# A nanobody against a DUF309 protein, mutation by mutation

The starting design was a nanobody that lay across a mostly helical face of its target, a DUF309 domain-containing protein from Nitratiruptoraceae.

Target sequence: MKALQEFIDLIKKEQFYEAHEVLEEIWFPRRKSKDVYILVLKGFINASVALELRRLGRVENAKKVWQNYLKYKVLINECKEPFFERTAKFLDSCYDKYLS

Starting nanobody: EVQLVESGGGLVQPGGSLRLSCAASGFSISNYDMGWFRQAPGQEREFVALILRRGGATDYSDSARGRFTISRDNAKNTVYLQMNSLKPEDTGVYFCAAARLLGLYNLGLIDYWGQGTQVTVSS

This is the structural model for those sequences.
Amino acid sequence: MKALQEFIDLIKKEQFYEAHEVLEEIWFPRRKSKDVYILVLKGFINASVALELRRLGRVENAKKVWQNYLKYKVLINECKEPFFERTAKFLDSCYDKYLS
Amino acid sequence: EVQLVESGGGLVQPGGSLRLSCAASGFSISNYDMGWFRQAPGQEREFVALILRRGGATDYSDSARGRFTISRDNAKNTVYLQMNSLKPEDTGVYFCAAARLLGLYNLGLIDYWGQGTQVTVSS
Repeated sequence: MKALQEFIDLIKKEQFYEAHEVLEEIWFPRRKSKDVYILVLKGFINASVALELRRLGRVENAKKVWQNYLKYKVLINECKEPFFERTAKFLDSCYDKYLS
Repeated sequence: EVQLVESGGGLVQPGGSLRLSCAASGFSISNYDMGWFRQAPGQEREFVALILRRGGATDYSDSARGRFTISRDNAKNTVYLQMNSLKPEDTGVYFCAAARLLGLYNLGLIDYWGQGTQVTVSS
């Protein structure tokens, strides 16, 4: 999915605010859906928000928002989307780099 | 000093209209998602409307949809809520809110709150 590749590319450039916007555009029109695909996207958005909050020095908020990502990440097992698993592994490595 | 100052509240009969304004100072709303929340006595603060910083996309609570219109004027640093067909259940204190990061969906992440303006709908 082009949006997920753009999301990853922006996070690699430490453009966390812009990364969240890329996925927000997809998520927002369908935000009330209980579709697991949409919920996982919400999780990825929360991960990028947490990284931005950390960059802004709002560490406690960043850790709380990261828990929302973890909550939705478990749903990837229900999606059968290989790119979702790759995205989650990438984000988990970002946590170790920026938030641990 | 950052402030959000609401105005335009008041007493109105059912079926009437009010236009709320939210003037921001100390920051530019152009980089913020803006929203309105309301609180009736003894109730928790509830979402009414939001408008995103880009694209002008809006969302409304089920009770507001079709009757209320949120808009923004970035040049005047002001957000508006046009409220038509008002009902007694719309009575409450209306708060303006600003958030940069999904904050309008997570009240703890809202960056700035206004003091509120009272709206009373009474026959």

Every structure and effect on binding described here was computed by a model, and none was measured. Residues are numbered sequentially along each chain, without an antibody numbering scheme.

The nanobody's CDR2 loop set R53 and R54 against an acidic patch formed by target E21, E24 and E25. Its L50, L52 and A57 gathered around target F28, while its D59 paired with target R31. In CDR3, L101 and L102 covered a largely nonpolar surface that included target Y17, W27, I45 and V49. This design was the first reference, and any design that outranked the reference took its place.

## CDR2 at the acidic patch

The first design, R54->N, ranked worse than the reference. In CDR2, R54 had formed salt bridges with target E21 and E25. Asparagine is shorter and uncharged, so it was probably a poor substitute, although the model could not place this design reliably enough to show new contacts. The arginine stayed.

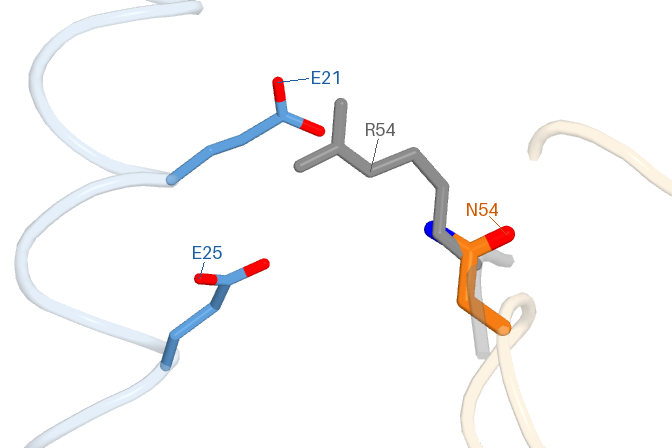
R54->N beside target E21 and E25, with the old side chain in gray, the new one in orange and target residues in blue. Throughout, dashed lines are the polar contacts of just the one model drawn; the text follows the consensus of the predictions, so the two can differ.

## Around target W27, F28 and R31

Predicted binding was reduced by R100->N + L102->I + Y105->L, all in CDR3. R100 had rested on target Y17 and made a backbone hydrogen bond to it. L102 had touched target W27, I45 and V49, while Y105 had lain against target W27 and R31, hydrogen bonding to the latter. No dependable arrangement emerged for the mutant, so the loss could not be traced to any one mutation.

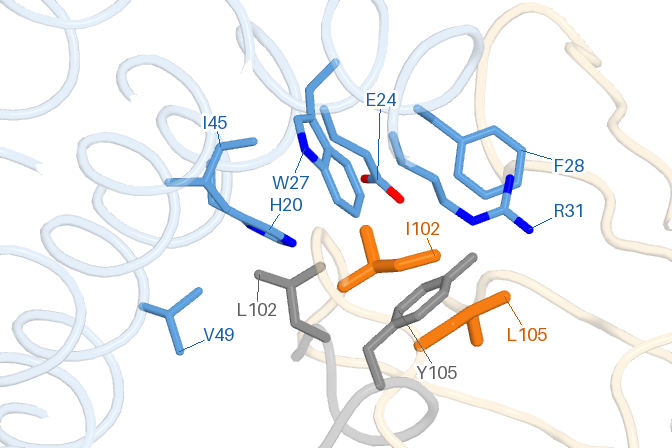
L102->I and Y105->L among target residues including W27, R31, I45 and V49.

A57->S + Y105->V + G108->D scored above the starting design and became the reference. In CDR2, serine sat against target F28 as alanine had. In CDR3, the small valine gave up the tyrosine's contacts with target W27 and R31, while D108 formed a salt bridge with target K64 where glycine had made no lasting contact. The new charge pair may have helped, but the mutations were not tested separately.

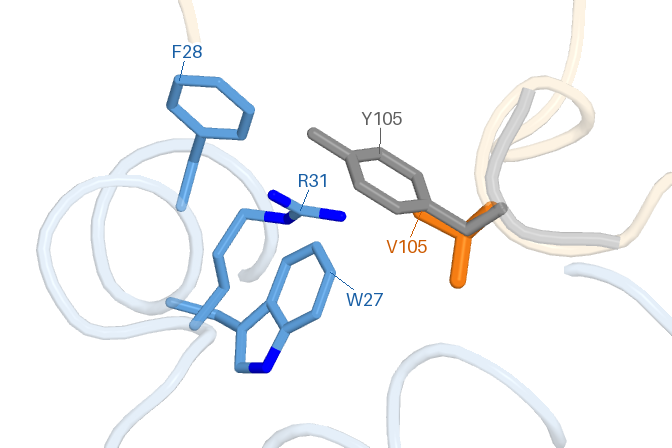
Y105->V near target W27, F28 and R31.

Against this new reference, R54->H + D59->E + L102->H ranked far worse. R54 had been paired with target E25, D59 with target R31 and K32, and L102 had nestled against target E24, W27 and I45. Histidine is mostly uncharged at neutral pH and more polar than leucine, so it may have suited neither site. The mutant's placement was too uncertain to confirm that.

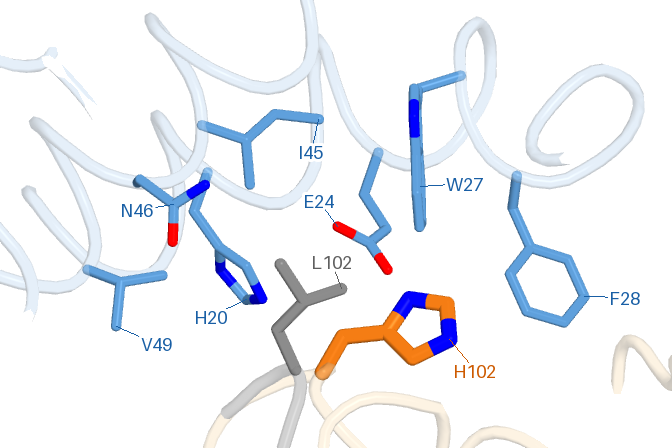
L102->H amid target residues including E24, W27 and I45.

On its own, D59->E also scored far below the reference, so it could have been enough to sink the previous design. The aspartate's salt bridges to target R31 and K32 gave way to a complex the model could not settle on. Because glutamate keeps the charge and adds a methylene group, the likely problem was length or geometry at this end of CDR2.

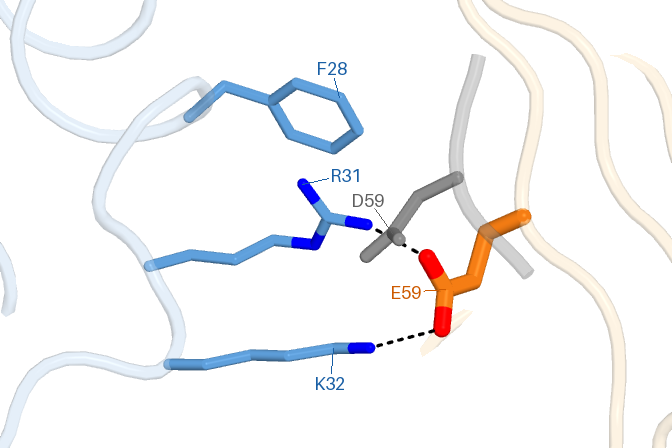
D59->E next to target F28, R31 and K32.

## CDR3 on the helical face

L101->F improved predicted binding and was carried forward. Phenylalanine touched the same target residues as leucine: Y17, H20, V49, E52 and L53. Its broad ring plausibly filled this partly aromatic site more fully.

The surrounding interface shifted too. Binder L52, D59 and L104 gained contacts with target E24, F28 and W27, respectively. Binder R53 lost its packing against target E21 and its salt bridge to target E24, and binder L102 left target W27.

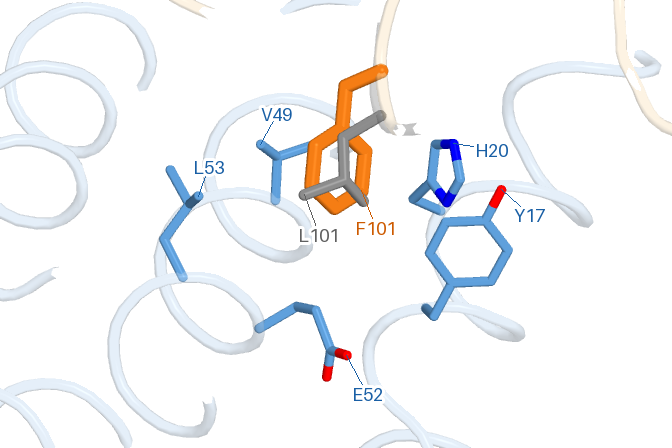
L101->F surrounded by target Y17, H20, V49, E52 and L53.

The combination N31->P + R53->K + L104->T was expected to hurt. In CDR1, proline only grazed target Y17, as asparagine had. K53 preserved the salt bridge to target E21 and added contact with target Y17. The clearest loss was in CDR3, where L104 had leaned on target W27, K42 and I45 and the shorter threonine held none of them. Insufficient reach was a reasonable suspect, though this design did not isolate it.

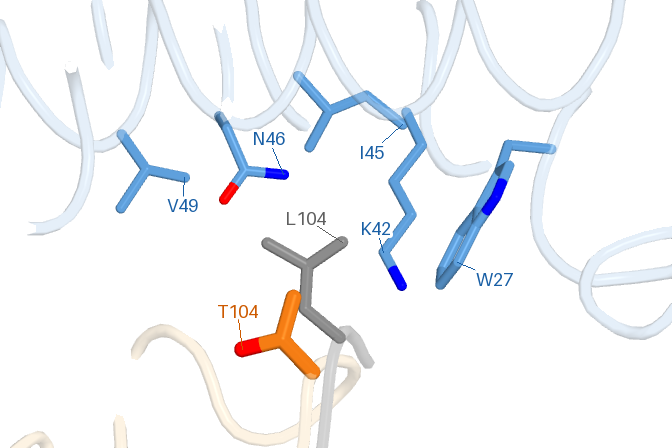
L104->T with target W27, K42, I45, N46 and V49.

L104->Q ranked better, giving a new reference. Glutamine kept the contacts with target W27 and K42, let go of I45 and formed a hydrogen bond to target N46. It seemed long enough to pack with its stem while offering its amide to a polar partner. The gain came even though binder L52 lost contact with target E24 and binder R54 lost its salt bridge to target E21.

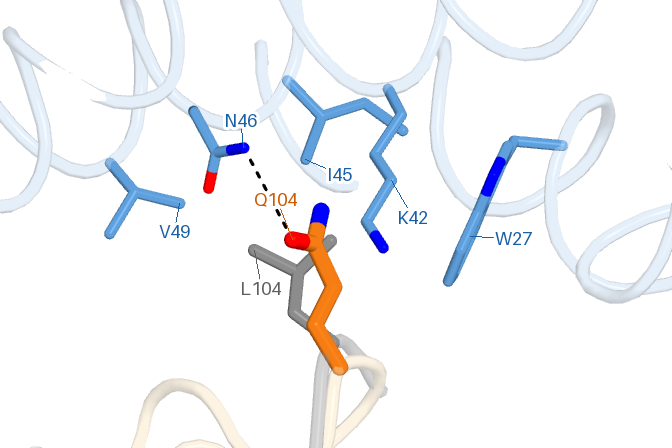
L104->Q facing target W27, K42, I45, N46 and V49.

## The acidic patch and the site at target N46

Predicted binding was essentially unchanged by R53->K, and the reference kept its arginine. Either side chain formed a salt bridge with target E21, suggesting that a long, positive residue was sufficient here. Binder R100 lost its backbone hydrogen bond to target Y17 at no evident cost.

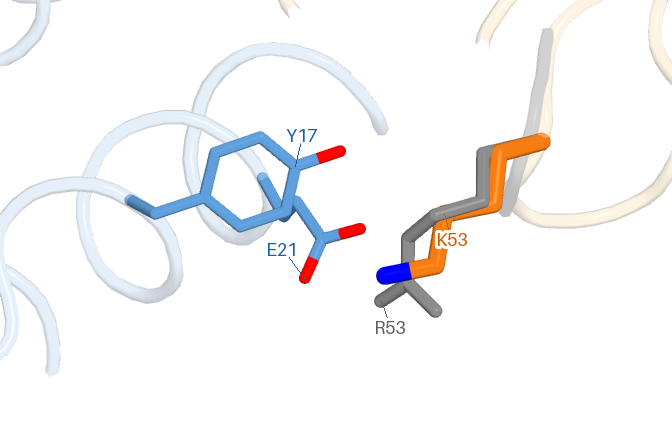
R53->K beside target Y17 and E21.

R53->A + Q104->L + D108->S scored far below the reference. Alanine removed the salt bridge from position 53 to target E21, and leucine traded the hydrogen bond to target N46 for contact with I45. Binder D108 by now only brushed target R58 and N61, as did serine.

Elsewhere, binder R54 regained its bridge to target E21, but R100 lost its hydrogen bond to target Y17 and F101 slipped off target L53. The mutations at 53 and 104 were the likeliest causes, in unknown proportions.

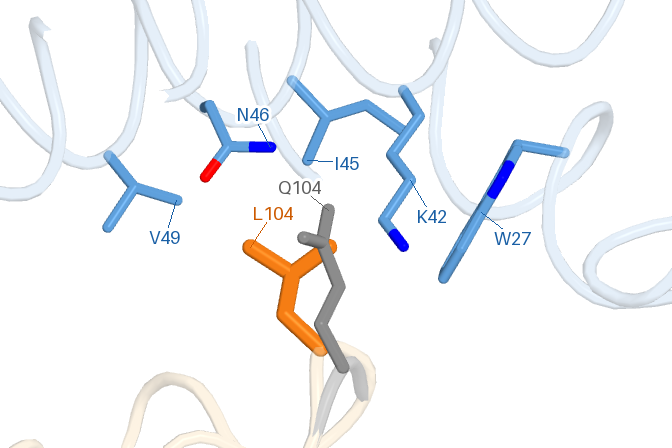
Q104->L near target W27, K42, I45, N46 and V49.

With R54->I, predicted binding was greatly reduced. Isoleucine still touched target E21 but could not replace the salt bridge to target E25, and binder Q104 also lost contact with target K42. Together with the earlier asparagine design, this suggested that the acidic patch needed a long, positively charged side chain at position 54.

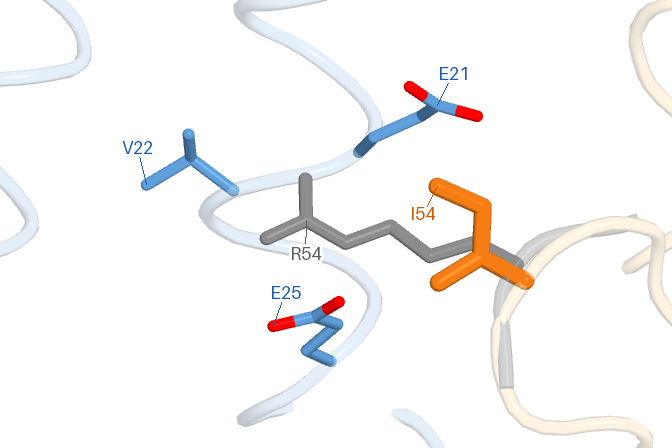
R54->I against target E21, V22 and E25.

The CDR3 design Q104->L + V105->Y + N106->T ranked far worse. Leucine settled on target I45 and V49, abandoning glutamine's contacts with W27, K42 and N46. Tyrosine reached target R31 and hydrogen bonded to it, which valine had not done, while threonine lost the asparagine's faint touch on target V65.

In CDR2, R53 gained packing on target E21 and a salt bridge to E24, and R54 exchanged packing on target E21 for a salt bridge. These additions did not rescue the design. Losing the glutamine was a plausible cause, but it was not isolated.

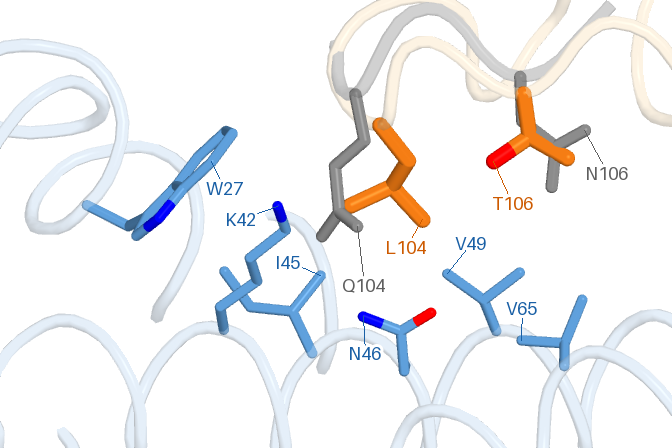
Q104->L and N106->T with target residues including W27, K42, N46 and V65.

## CDR1 at the rim

N31->M scored level with the reference and was not adopted. Like asparagine, methionine made only glancing contact with target Y17. This binder position probably lay too far toward the edge for a longer, greasier side chain to matter.

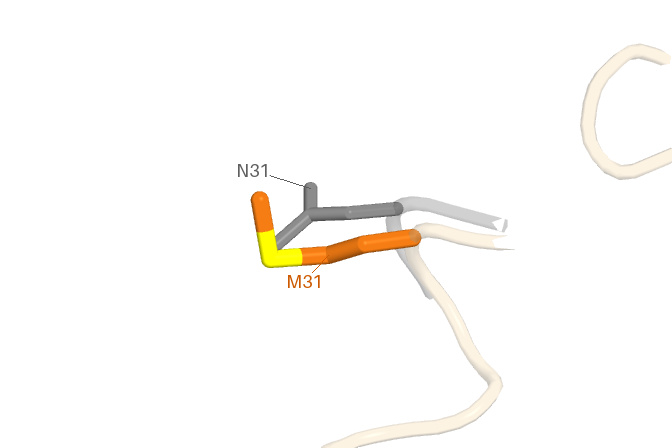
N31->M on the binder, with no target residue close enough to be drawn.

## CDR2 around target F28

S57->I was expected to hurt. Both side chains rested against target F28, so the contacts did not explain the drop. Alanine and serine had each been accommodated here, and the bulkier, branched isoleucine may have crowded the ring.

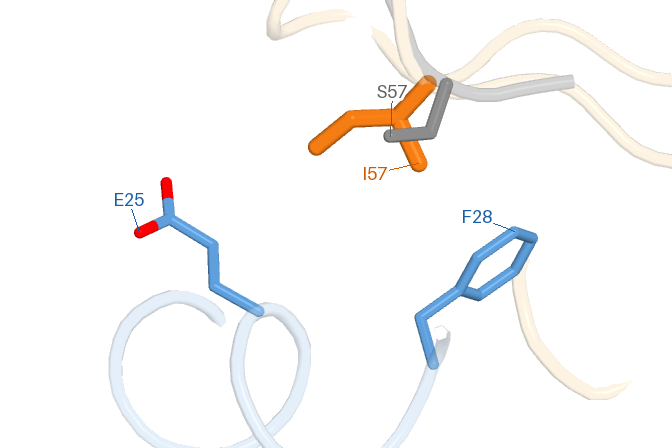
S57->I near target E25 and F28.

L52->I also ranked worse. Contact with target F28 persisted, again leaving no obvious cause. Isoleucine matches leucine in size but branches closer to the backbone, which might have altered its fit or the shape of the loop.

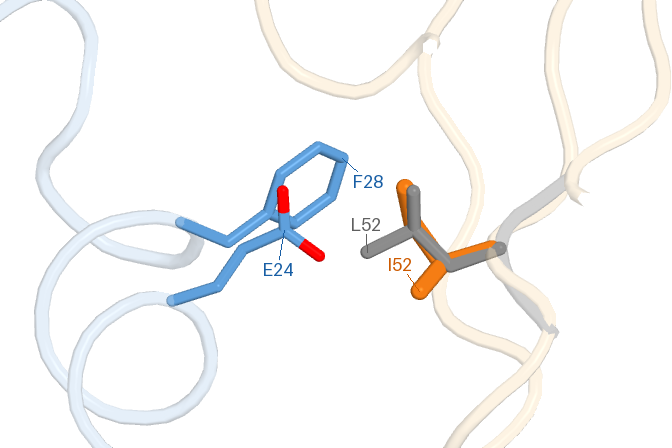
L52->I beside target E24 and F28.

D59->S left predicted binding about the same, and the reference stood. Serine kept contact with target F28 and replaced the aspartate's packing and salt bridge at target R31 with a hydrogen bond. Set beside the glutamate result, this suggested that a short polar side chain mattered more here than a negative charge.

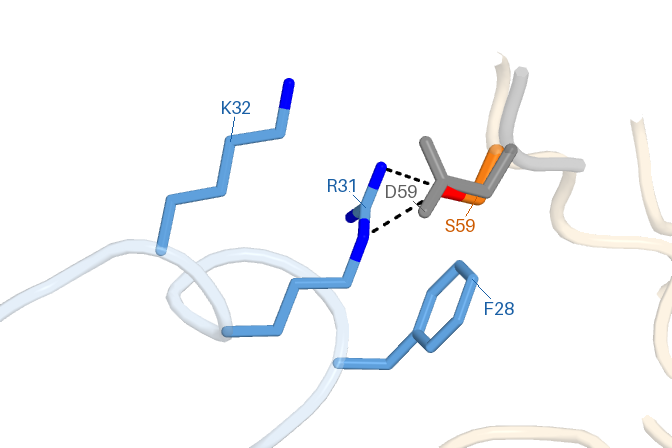
D59->S with target F28, R31 and K32.

## The interface as a whole

The best design carried A57->S + L101->F + L104->Q + Y105->V + G108->D. It ranked far better than the start, and its interface was predicted with confidence.

Final nanobody: EVQLVESGGGLVQPGGSLRLSCAASGFSISNYDMGWFRQAPGQEREFVALILRRGGSTDYSDSARGRFTISRDNAKNTVYLQMNSLKPEDTGVYFCAAARFLGQVNLDLIDYWGQGTQVTVSS

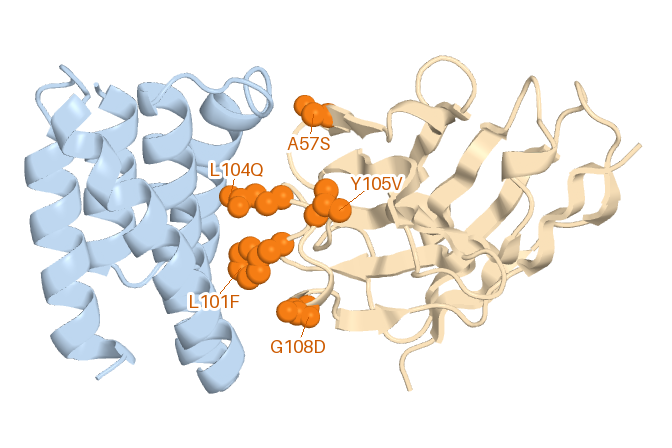
The final complex, with the target in pale blue, the binder in pale orange and side chains that differ from the start as orange spheres.

In CDR3, the predictions favored an aromatic ring at 101, among target Y17, H20, V49 and L53, and glutamine at 104 to pack on target W27 and K42 while hydrogen bonding to N46. Each helped as a single mutation. Binder R100 and D111 supplied salt bridges to target E52 and R58, and L109 packed on target L53, N61 and V65, though none of these was tested alone.

In CDR2, the predictions favored long, positive side chains facing target E21 and E25, with arginine at 54 and either arginine or lysine at 53. Around target F28 and R31, they favored leucine at 52, a small residue at 57 and a short polar one at 59. The choices to avoid were neutral replacements at 54, isoleucine at 52 or 57, and glutamate at 59.